# Fitting a helical minibinder to a YrhA family protein

How does a small protein hold on to a surface where oily groups and charges lie side by side? Covering nonpolar atoms is usually favorable, but it can also strip water from charged neighbors, which then need suitable partners. This is the problem posed by a site on the YrhA family protein from Listeria seeligeri, approached here with a 70-residue helical minibinder.

Target sequence: MIQTYLNQIRSFEKEYGDEIPAPIKEEEIKKYTEWAKKEFHNQFPYEDYLFFLKLANGLNFNGLFLYGLQLEDDDLNIQLANNTWRESKYMQNYVFIGEDSISFFVWNMMEKKYEVLDKPSGDVFEEYDNLKNLLMEALETALPS

Starting binder: MSRREELRRAIEALERYLAAISALSKIARAKLKRGDPAGREIADLVRRIAPDSTYLAIRQAADEFHRELE

The predicted pose of the binder on its target:
Amino acid sequence: MIQTYLNQIRSFEKEYGDEIPAPIKEEEIKKYTEWAKKEFHNQFPYEDYLFFLKLANGLNFNGLFLYGLQLEDDDLNIQLANNTWRESKYMQNYVFIGEDSISFFVWNMMEKKYEVLDKPSGDVFEEYDNLKNLLMEALETALPS
Amino acid sequence: MSRREELRRAIEALERYLAAISALSKIARAKLKRGDPAGREIADLVRRIAPDSTYLAIRQAADEFHRELE
Repeated sequence: MIQTYLNQIRSFEKEYGDEIPAPIKEEEIKKYTEWAKKEFHNQFPYEDYLFFLKLANGLNFNGLFLYGLQLEDDDLNIQLANNTWRESKYMQNYVFIGEDSISFFVWNMMEKKYEVLDKPSGDVFEEYDNLKNLLMEALETALPS
Repeated sequence: MSRREELRRAIEALERYLAAISALSKIARAKLKRGDPAGREIADLVRRIAPDSTYLAIRQAADEFHRELE
């Protein structure tokens, strides 16, 4: 299901001579895990998101950004994104895993849910009990209909 | 009018700007959920007129201002 959407995106990108990021490498998994544990003290289910990173270490497609361990790409860098967005006191309860033009895709550490937030207001648009459903909604929205 | 009151009015104007952008954002999302192609066009417009750095700057300034008024 997620892989099906990623394969569709790979087909679009290949037609234009582009590629989606390769899966996260073993040495990068250690860096990602250590950062997530240090930053969020096990309040972020980083192993859930690692499932996605093992399919693609981030994604930039049609206005959808899913963050990865991409320390040299400011648009996909999960560490930079969290440092940036969590500067606001209203955003301290969130772990940022992605965004599009109007939304943040987050894990809410207080409610223990994945959420889609309205960027300008911070209002919650949607809540999900599992990452897969959030990713499917985000990917489906980014794919041409 | 005092300098503090001028700053309060400026922050409130920026917060009204964010509210207007949020109204556009919510329209875009409703259209996207029902497959209306105008939804993506409005979302792209929102990104152009309110880039991420604008949200960060306004939100941070408002947080600091409201904290100092407590």

All structures and effects on binding are a prediction model's presumably reasonable guesses, not measurements. Each mutant is made from and compared with the working design, meaning the best one so far. Substitutions always refer to the binder.

## R40→K

In helix 2, binder R40 hydrogen-bonds to the backbone of target T141. What happens with lysine in its place?

Result: The substitution is predicted to be harmless, with no real gain, so R40 stays. The hydrogen bond disappears, K40 only grazes target N62, and binder L32 leaves target T141. Those contacts seem dispensable here, at least while position 40 remains positive.

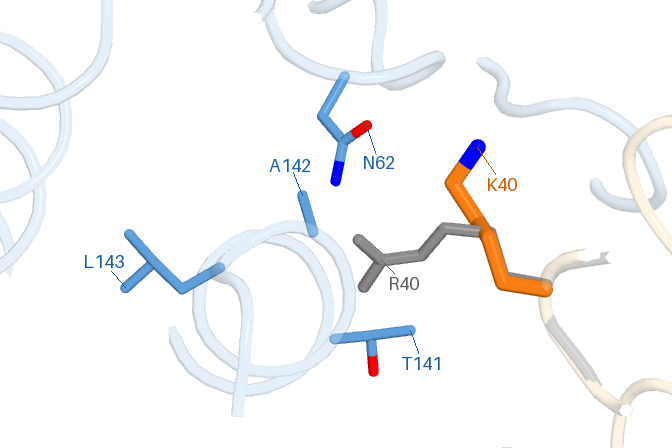
R40→K near target N62, T141 and A142, with the old side chain in gray, the new one in orange and target residues in blue. Throughout, dashed lines are the polar contacts of just the one model drawn; some don't hold up in repeat predictions, and the text doesn't count them.

## K26→R/D52→W

What comes of exchanging one positive residue for another in helix 1 while giving helix 3 a tryptophan?

Result: This pair is predicted to be harmful and is dropped. In the working design, binder K26 forms a salt bridge with target D123, and binder D52 with target K119. The mutant cannot be placed reliably on the target. Tryptophan is the more drastic chemical change, but its effect cannot be separated from the arginine's.

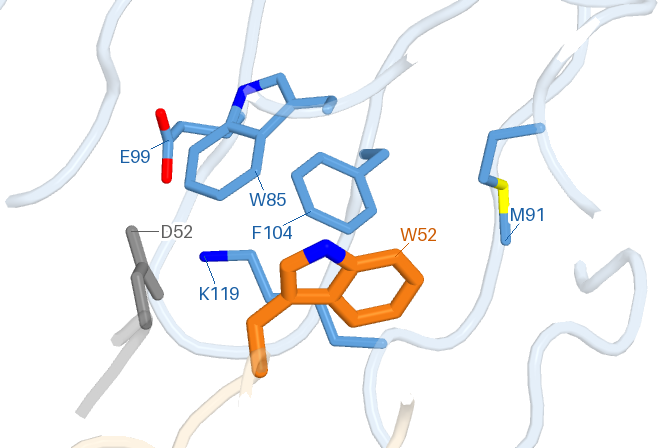
D52→W among target W85, M91, E99 and K119.

## S25→F/A28→Y

How does helix 1 respond when two small residues become aromatic?

Result: The prediction is that the change is harmful, and it is not kept. Binder S25 normally lies against target I102 and P120 and hydrogen-bonds to D118, while binder A28 just reaches target I102. The rings may be too large for that space, though there is no dependable model of the complex to confirm it.

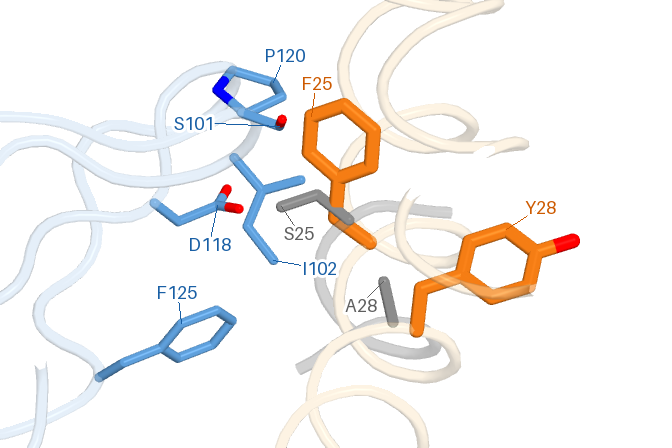
S25→F/A28→Y beside target I102, D118 and P120.

## D63→L

Suppose an aspartate late in helix 3 becomes a nonpolar leucine. What follows?

Result: Leucine is predicted to be harmful, so D63 remains. The aspartate hydrogen-bonds to target S88 and rests against target Y90. A leucine side chain cannot make that bond, which may explain the loss, although the mutant's position on the target is uncertain.

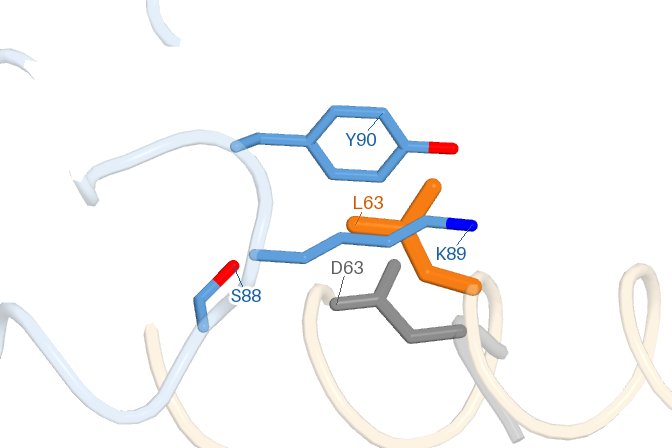
D63→L, overlaid on the working design's pose, near target S88, K89 and Y90.

## D52→F/L56→K

What if helix 3 trades an acid for a ring and a leucine for a positive charge?

Result: Together these are predicted to be harmful, and neither is kept. Binder D52 and L56 both lean on target W85, and L56 also meets target T84. No convincing bound arrangement emerges for the mutant. Losing the salt bridge to target K119, putting a charge into a packed contact, or both could be responsible.

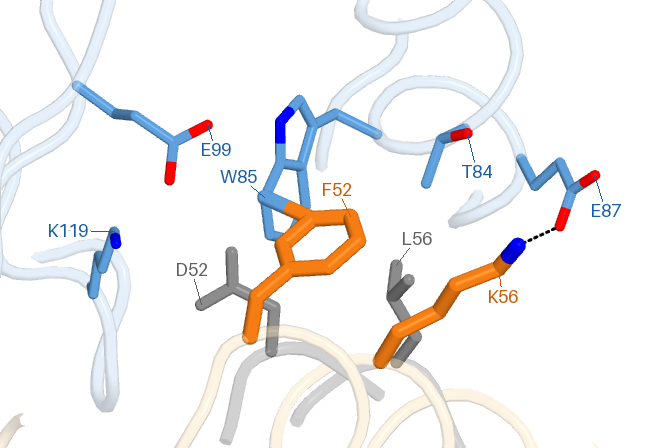
D52→F/L56→K with target T84, W85, E99 and K119.

## R29→F

Binder R29, in helix 1, lies across target I102 and F125 and hydrogen-bonds to target S103. How does phenylalanine compare?

Result: It is predicted to be helpful, and F29 enters the working design. The ring gives up the hydrogen bond, keeps target I102 and F125, and also touches target E126. Nearby, binder K33 gains packing against target E126 and a salt bridge with target E137, while binder S25 loses touch with target P120. An isoleucine and a phenylalanine make an oily patch, which probably suits a neutral ring better than a charged side chain.

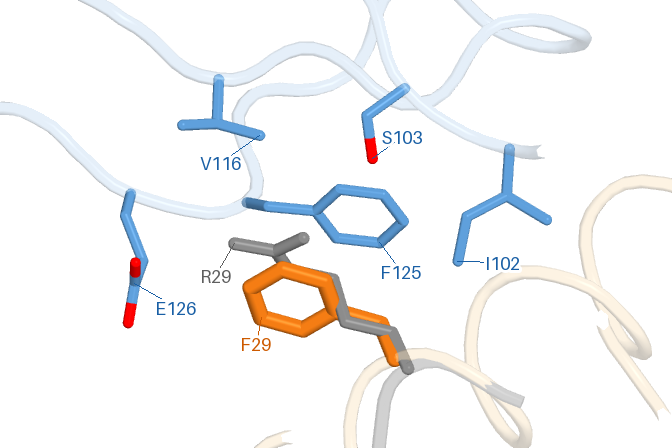
R29→F beside target I102, S103, F125 and E126.

## R59→K

From helix 3, binder R59 hydrogen-bonds to the backbone of target K119 and P120. What does lysine do here?

Result: The swap is predicted to be harmless but no improvement, and the working design is unchanged. K59 merely brushes those residues, so the arginine's bonds apparently add little. A hydrogen bond at an interface often just replaces one to water.

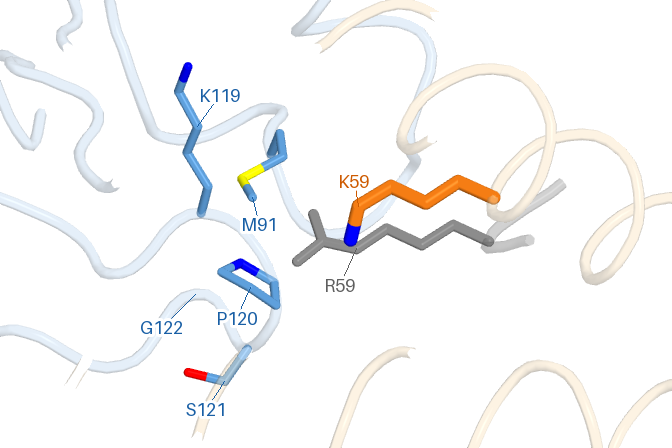
R59→K next to target K119, P120 and S121.

## R47→D

What is the effect of reversing a charge in helix 2?

Result: The reversal is predicted to be very helpful, and D47 is carried forward. R47 hydrogen-bonds to target S101 and the backbone of target D100, but it also sits close to the positive target K119. D47 simply rests against S101. Elsewhere, binder L18 now meets target P120 and binder A43 makes a backbone hydrogen bond to target S101, while binder R59 loses its bond to P120. Relief of charge repulsion, perhaps with a closer fit, seems to outweigh the lost bonds.

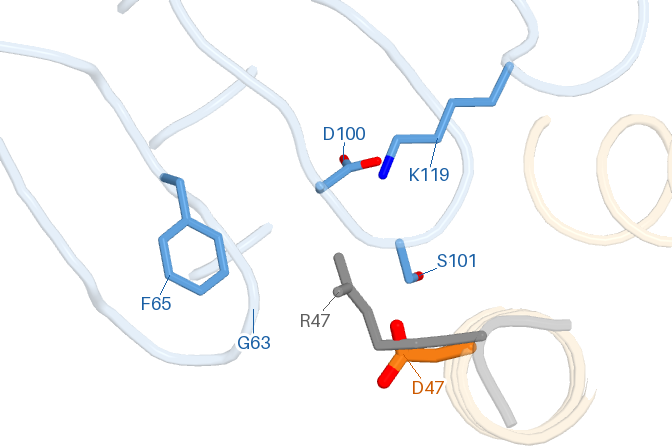
R47→D near target D100, S101 and K119.

## L18→K/Y55→D

Binder L18 in helix 1 and Y55 in helix 3 both touch target P120. What happens when both become charged?

Result: This mutant is predicted to be very harmful and is set aside. K18 still reaches P120, but D55 hardly meets target K119 and P120, which the tyrosine covers. The contacts of binder K26 with target D118, binder A43 with target S101 and binder L56 with target T84 also go. Loss of the ring is a plausible cause, though the lysine may contribute.

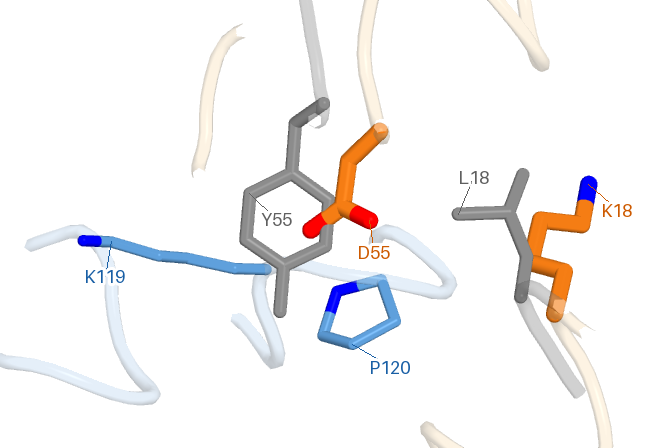
L18→K/Y55→D around target K119 and P120.

## R40→I/L56→G

How does the binder fare with isoleucine in helix 2 and glycine in helix 3?

Result: The combination is predicted to be very harmful, so both are discarded. It yields no trustworthy pose. Isoleucine cannot reproduce the arginine's charge or its bond to target T141. Glycine has no side chain to lay on target T84 and W85, and it tends to loosen helices. Either could matter.

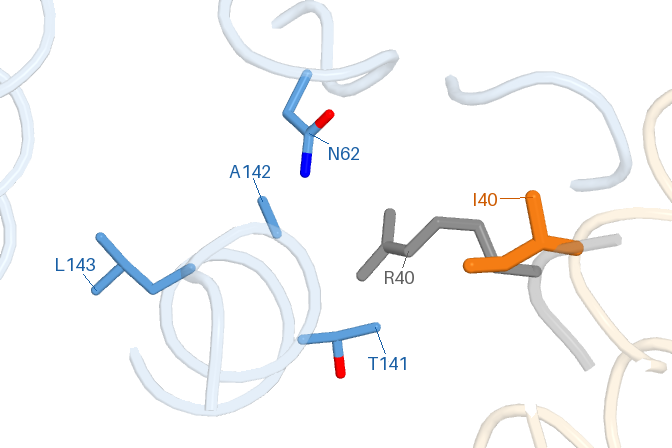
R40→I near target N62, T141 and A142.

## A28→M

Binder A28 is only just in reach of target I102. What does a longer, flexible side chain do at this spot in helix 1?

Result: Methionine is predicted to be very harmful, and alanine stays. The mutant has no well-defined placement, so contacts cannot explain the result. Together with the earlier mutant containing A28→Y, it suggests that there is little room here.

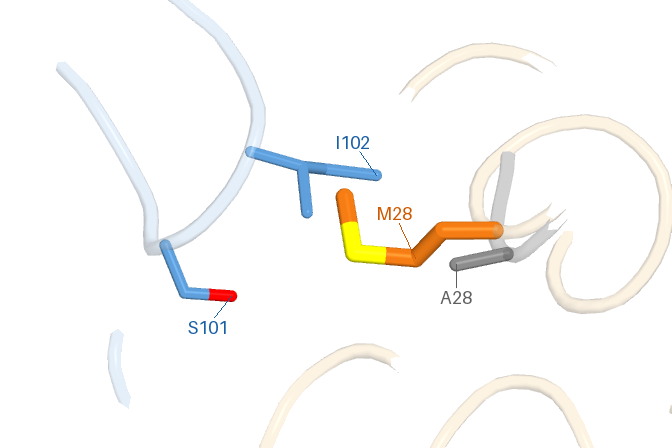
A28→M, superimposed on the working design's pose, beside target S101 and I102.

## D52→T/R59→Y

What if two charged residues in helix 3 give way to neutral ones bearing hydroxyl groups?

Result: The pair is predicted to be very harmful and is not adopted. T52 stays against target W85 and hydrogen-bonds to target E99 and K119. Y59 bonds to the backbone of K119, whereas R59 now only skims target S88. These contacts look reasonable and do not readily explain so large a loss, although the salt bridge from position 52 is gone.

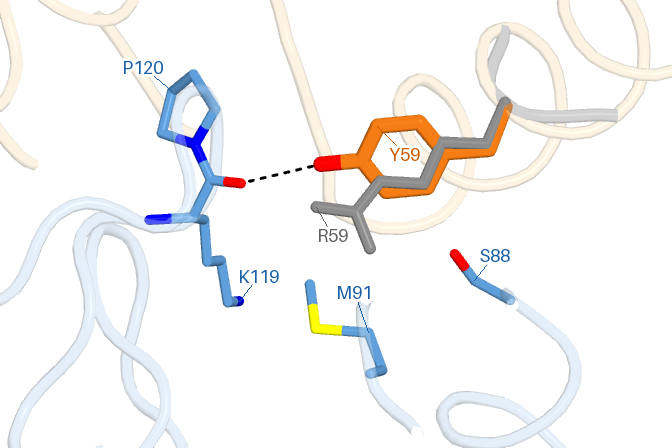
R59→Y among target S88, M91, K119 and P120.

## L56→Y

Binder L56 sits on target T84 and W85. How does tyrosine do in this helix 3 position?

Result: It is predicted to be very harmful, so leucine is retained. Y56 keeps both neighbors and adds packing and a hydrogen bond with target E87. The contacts leave the loss unexplained, a reminder that a busier interface need not be a better one.

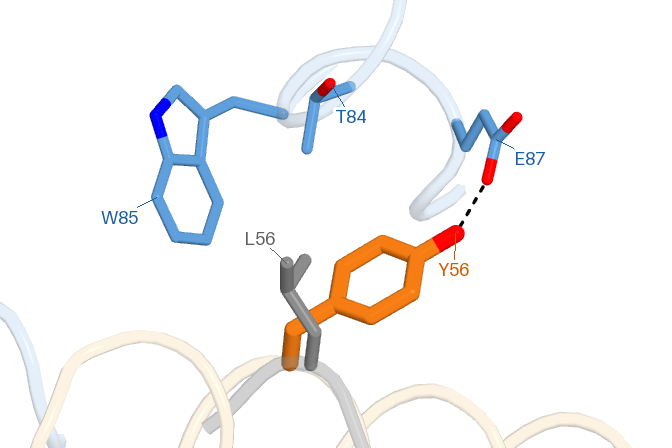
L56→Y with target T84, W85 and E87.

## R40→Q

What happens when position 40 in helix 2 stays polar but becomes neutral?

Result: Glutamine is predicted to be harmful and is not kept. It loses the bond to target T141 and finds no lasting partner. Binder F29, L32 and A43 also lose their contacts with target I102, T141 and S101, respectively. Because lysine gives up the same bond harmlessly in an earlier background, a long, positive side chain may matter more than the bond itself.

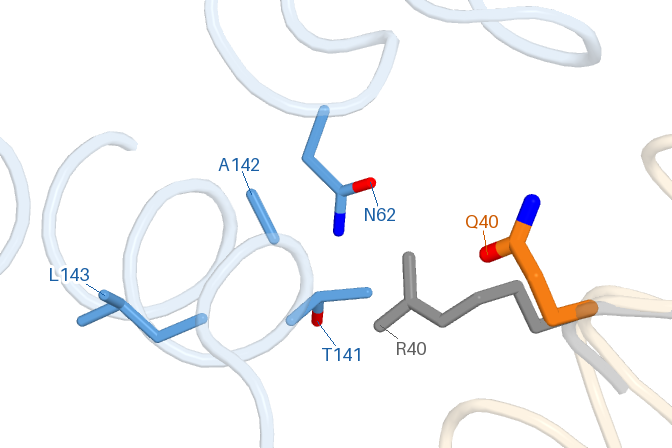
R40→Q near target N62, T141 and L143.

## I21→L/R59→F

What comes of pairing an isomer swap in helix 1 with phenylalanine in helix 3?

Result: This mutant is predicted to be helpful, and both substitutions join the working design. L21 lies against target P120, as isoleucine does. Where R59 scarcely reaches target S88, F59 settles onto target W85 and M91, and binder Y55 gains contact with W85 too. This nonpolar cluster is an appealing explanation, but neither substitution is tested alone, so the credit belongs to the pair.

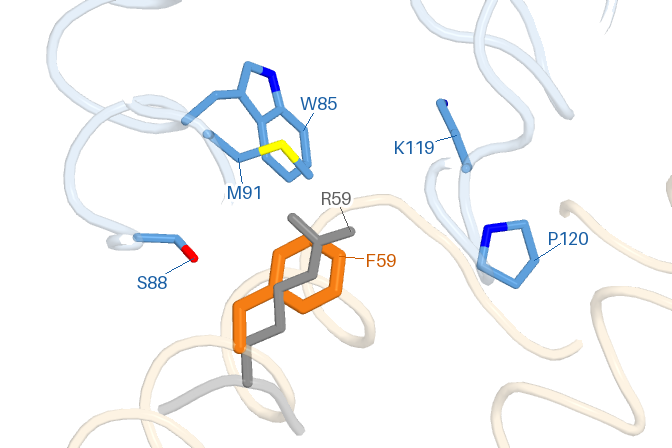
R59→F beside target W85, S88 and M91.

## D52→Y

In helix 3, binder D52 lies close to both the negative target E99 and the positive target K119. What does a tyrosine do between them?

Result: The substitution is predicted to be very harmful and is rejected. Y52 lies against target W85 and E99, but the salt bridge to K119 is lost, and binder L56 comes off W85. The ring may disturb its neighbor's packing in addition to removing a useful charge.

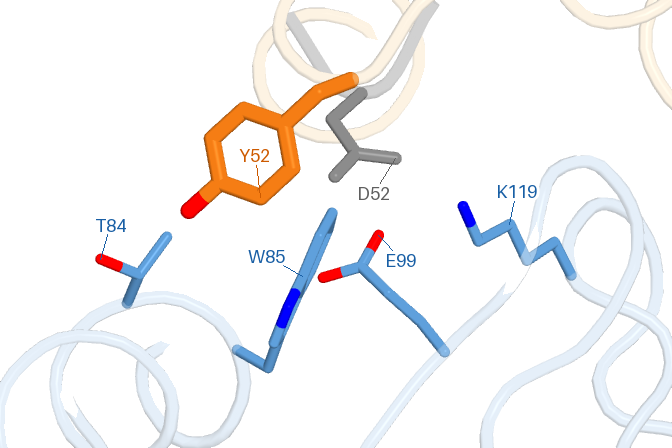
D52→Y among target T84, W85, E99 and K119.

## K26→N/L32→K

How does helix 1 respond to losing a lysine at one position and gaining one at another?

Result: The exchange is predicted to be very harmful, and the working design stands. Binder K26 normally lies along target D118, D123 and F125, pairing its charge with D123, while binder L32 rests on target T141. Asparagine is shorter than lysine and neutral, and K32 puts a charge in place of a nonpolar contact. With no reliable complex and two substitutions at once, the cause stays open.

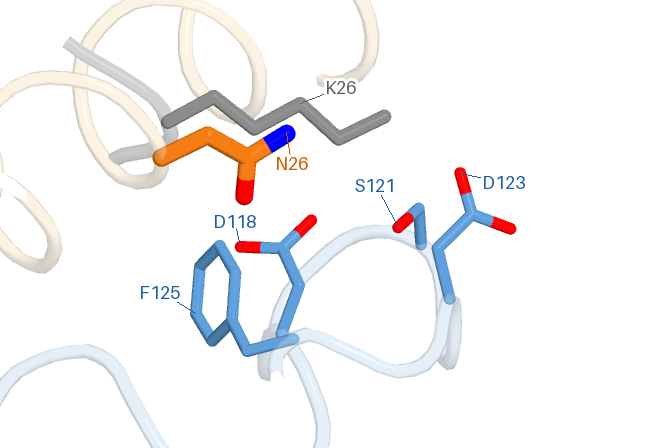
K26→N, placed on the working design's pose, near target D118, D123 and F125.

## D52→K

With target E99 and K119 both nearby, how does a positive charge fare at binder position 52?

Result: Lysine is predicted to be harmful, so aspartate stays. K52 still touches target W85, but it loses the salt bridge to K119 and forms none with E99. Binder A43 also loses its bond to target S101. The aspartate's attraction to K119 appears to be worth its closeness to E99.

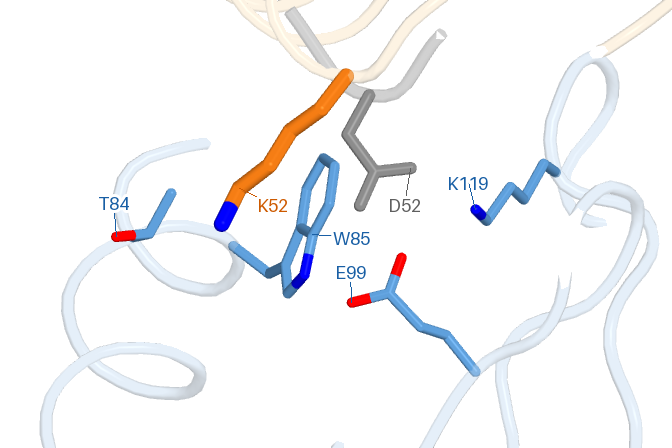
D52→K with target W85, E99 and K119.

## D52→P

What about a compact, rigid proline at the same place, early in helix 3?

Result: Proline is predicted to be harmful and is not carried forward. It keeps the contact with target W85 but cannot pair with target K119. Backbone effects are possible, yet every replacement tried at this position removes the negative charge, which makes that the simplest shared explanation.

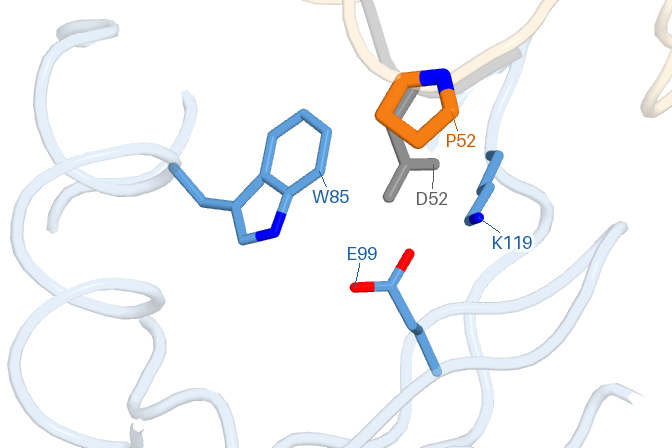
D52→P beside target W85, E99 and K119.

## I21→L/R29→F/R47→D/R59→F

The best design of the series carries these four substitutions. It is predicted to bind far better than the starting binder, and its interface is modelled with confidence.

Final binder: MSRREELRRAIEALERYLAALSALSKIAFAKLKRGDPAGREIADLVDRIAPDSTYLAIFQAADEFHRELE

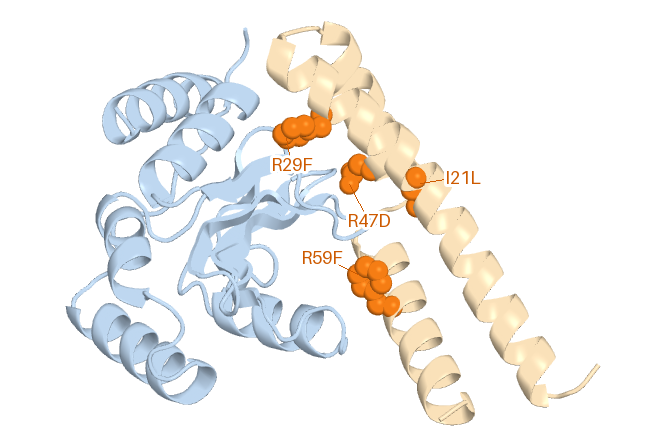
The whole final complex, with the target in pale blue, the binder in pale orange and the side chains of I21→L/R29→F/R47→D/R59→F as orange spheres.

## What this target wants from a binder

The predictions favor nonpolar side chains on the target's oily patches. Target I102 and F125 suit a phenylalanine at binder position 29, with binder V46 also on I102. Target P120 is covered by binder L18, L21 and Y55. Target W85 is met by binder Y55, L56 and F59, the last also reaching target M91, although the evidence for F59 is shared with L21.

Around these patches, the predictions favor charges matched to their neighbors. Near target K119, that means aspartate at binder position 52 and aspartate rather than arginine at 47. Binder position 40 does best with arginine or lysine, and 63 with aspartate rather than leucine. The favored design also keeps binder S22 and S25 bonded to target D118, and binder K26 and K33 paired with target D123 and E126, though none of these is tested alone.

On the binder, the predictions argue against extra bulk at position 28, tyrosine at 56, glutamine at 40 and giving up the acid at 52. Less directly, the paired substitutions warn against putting charges in place of residues that provide nonpolar packing. Hydrogen bonds alone are a poor guide here, since some favored substitutions give them up and some disfavored ones add them.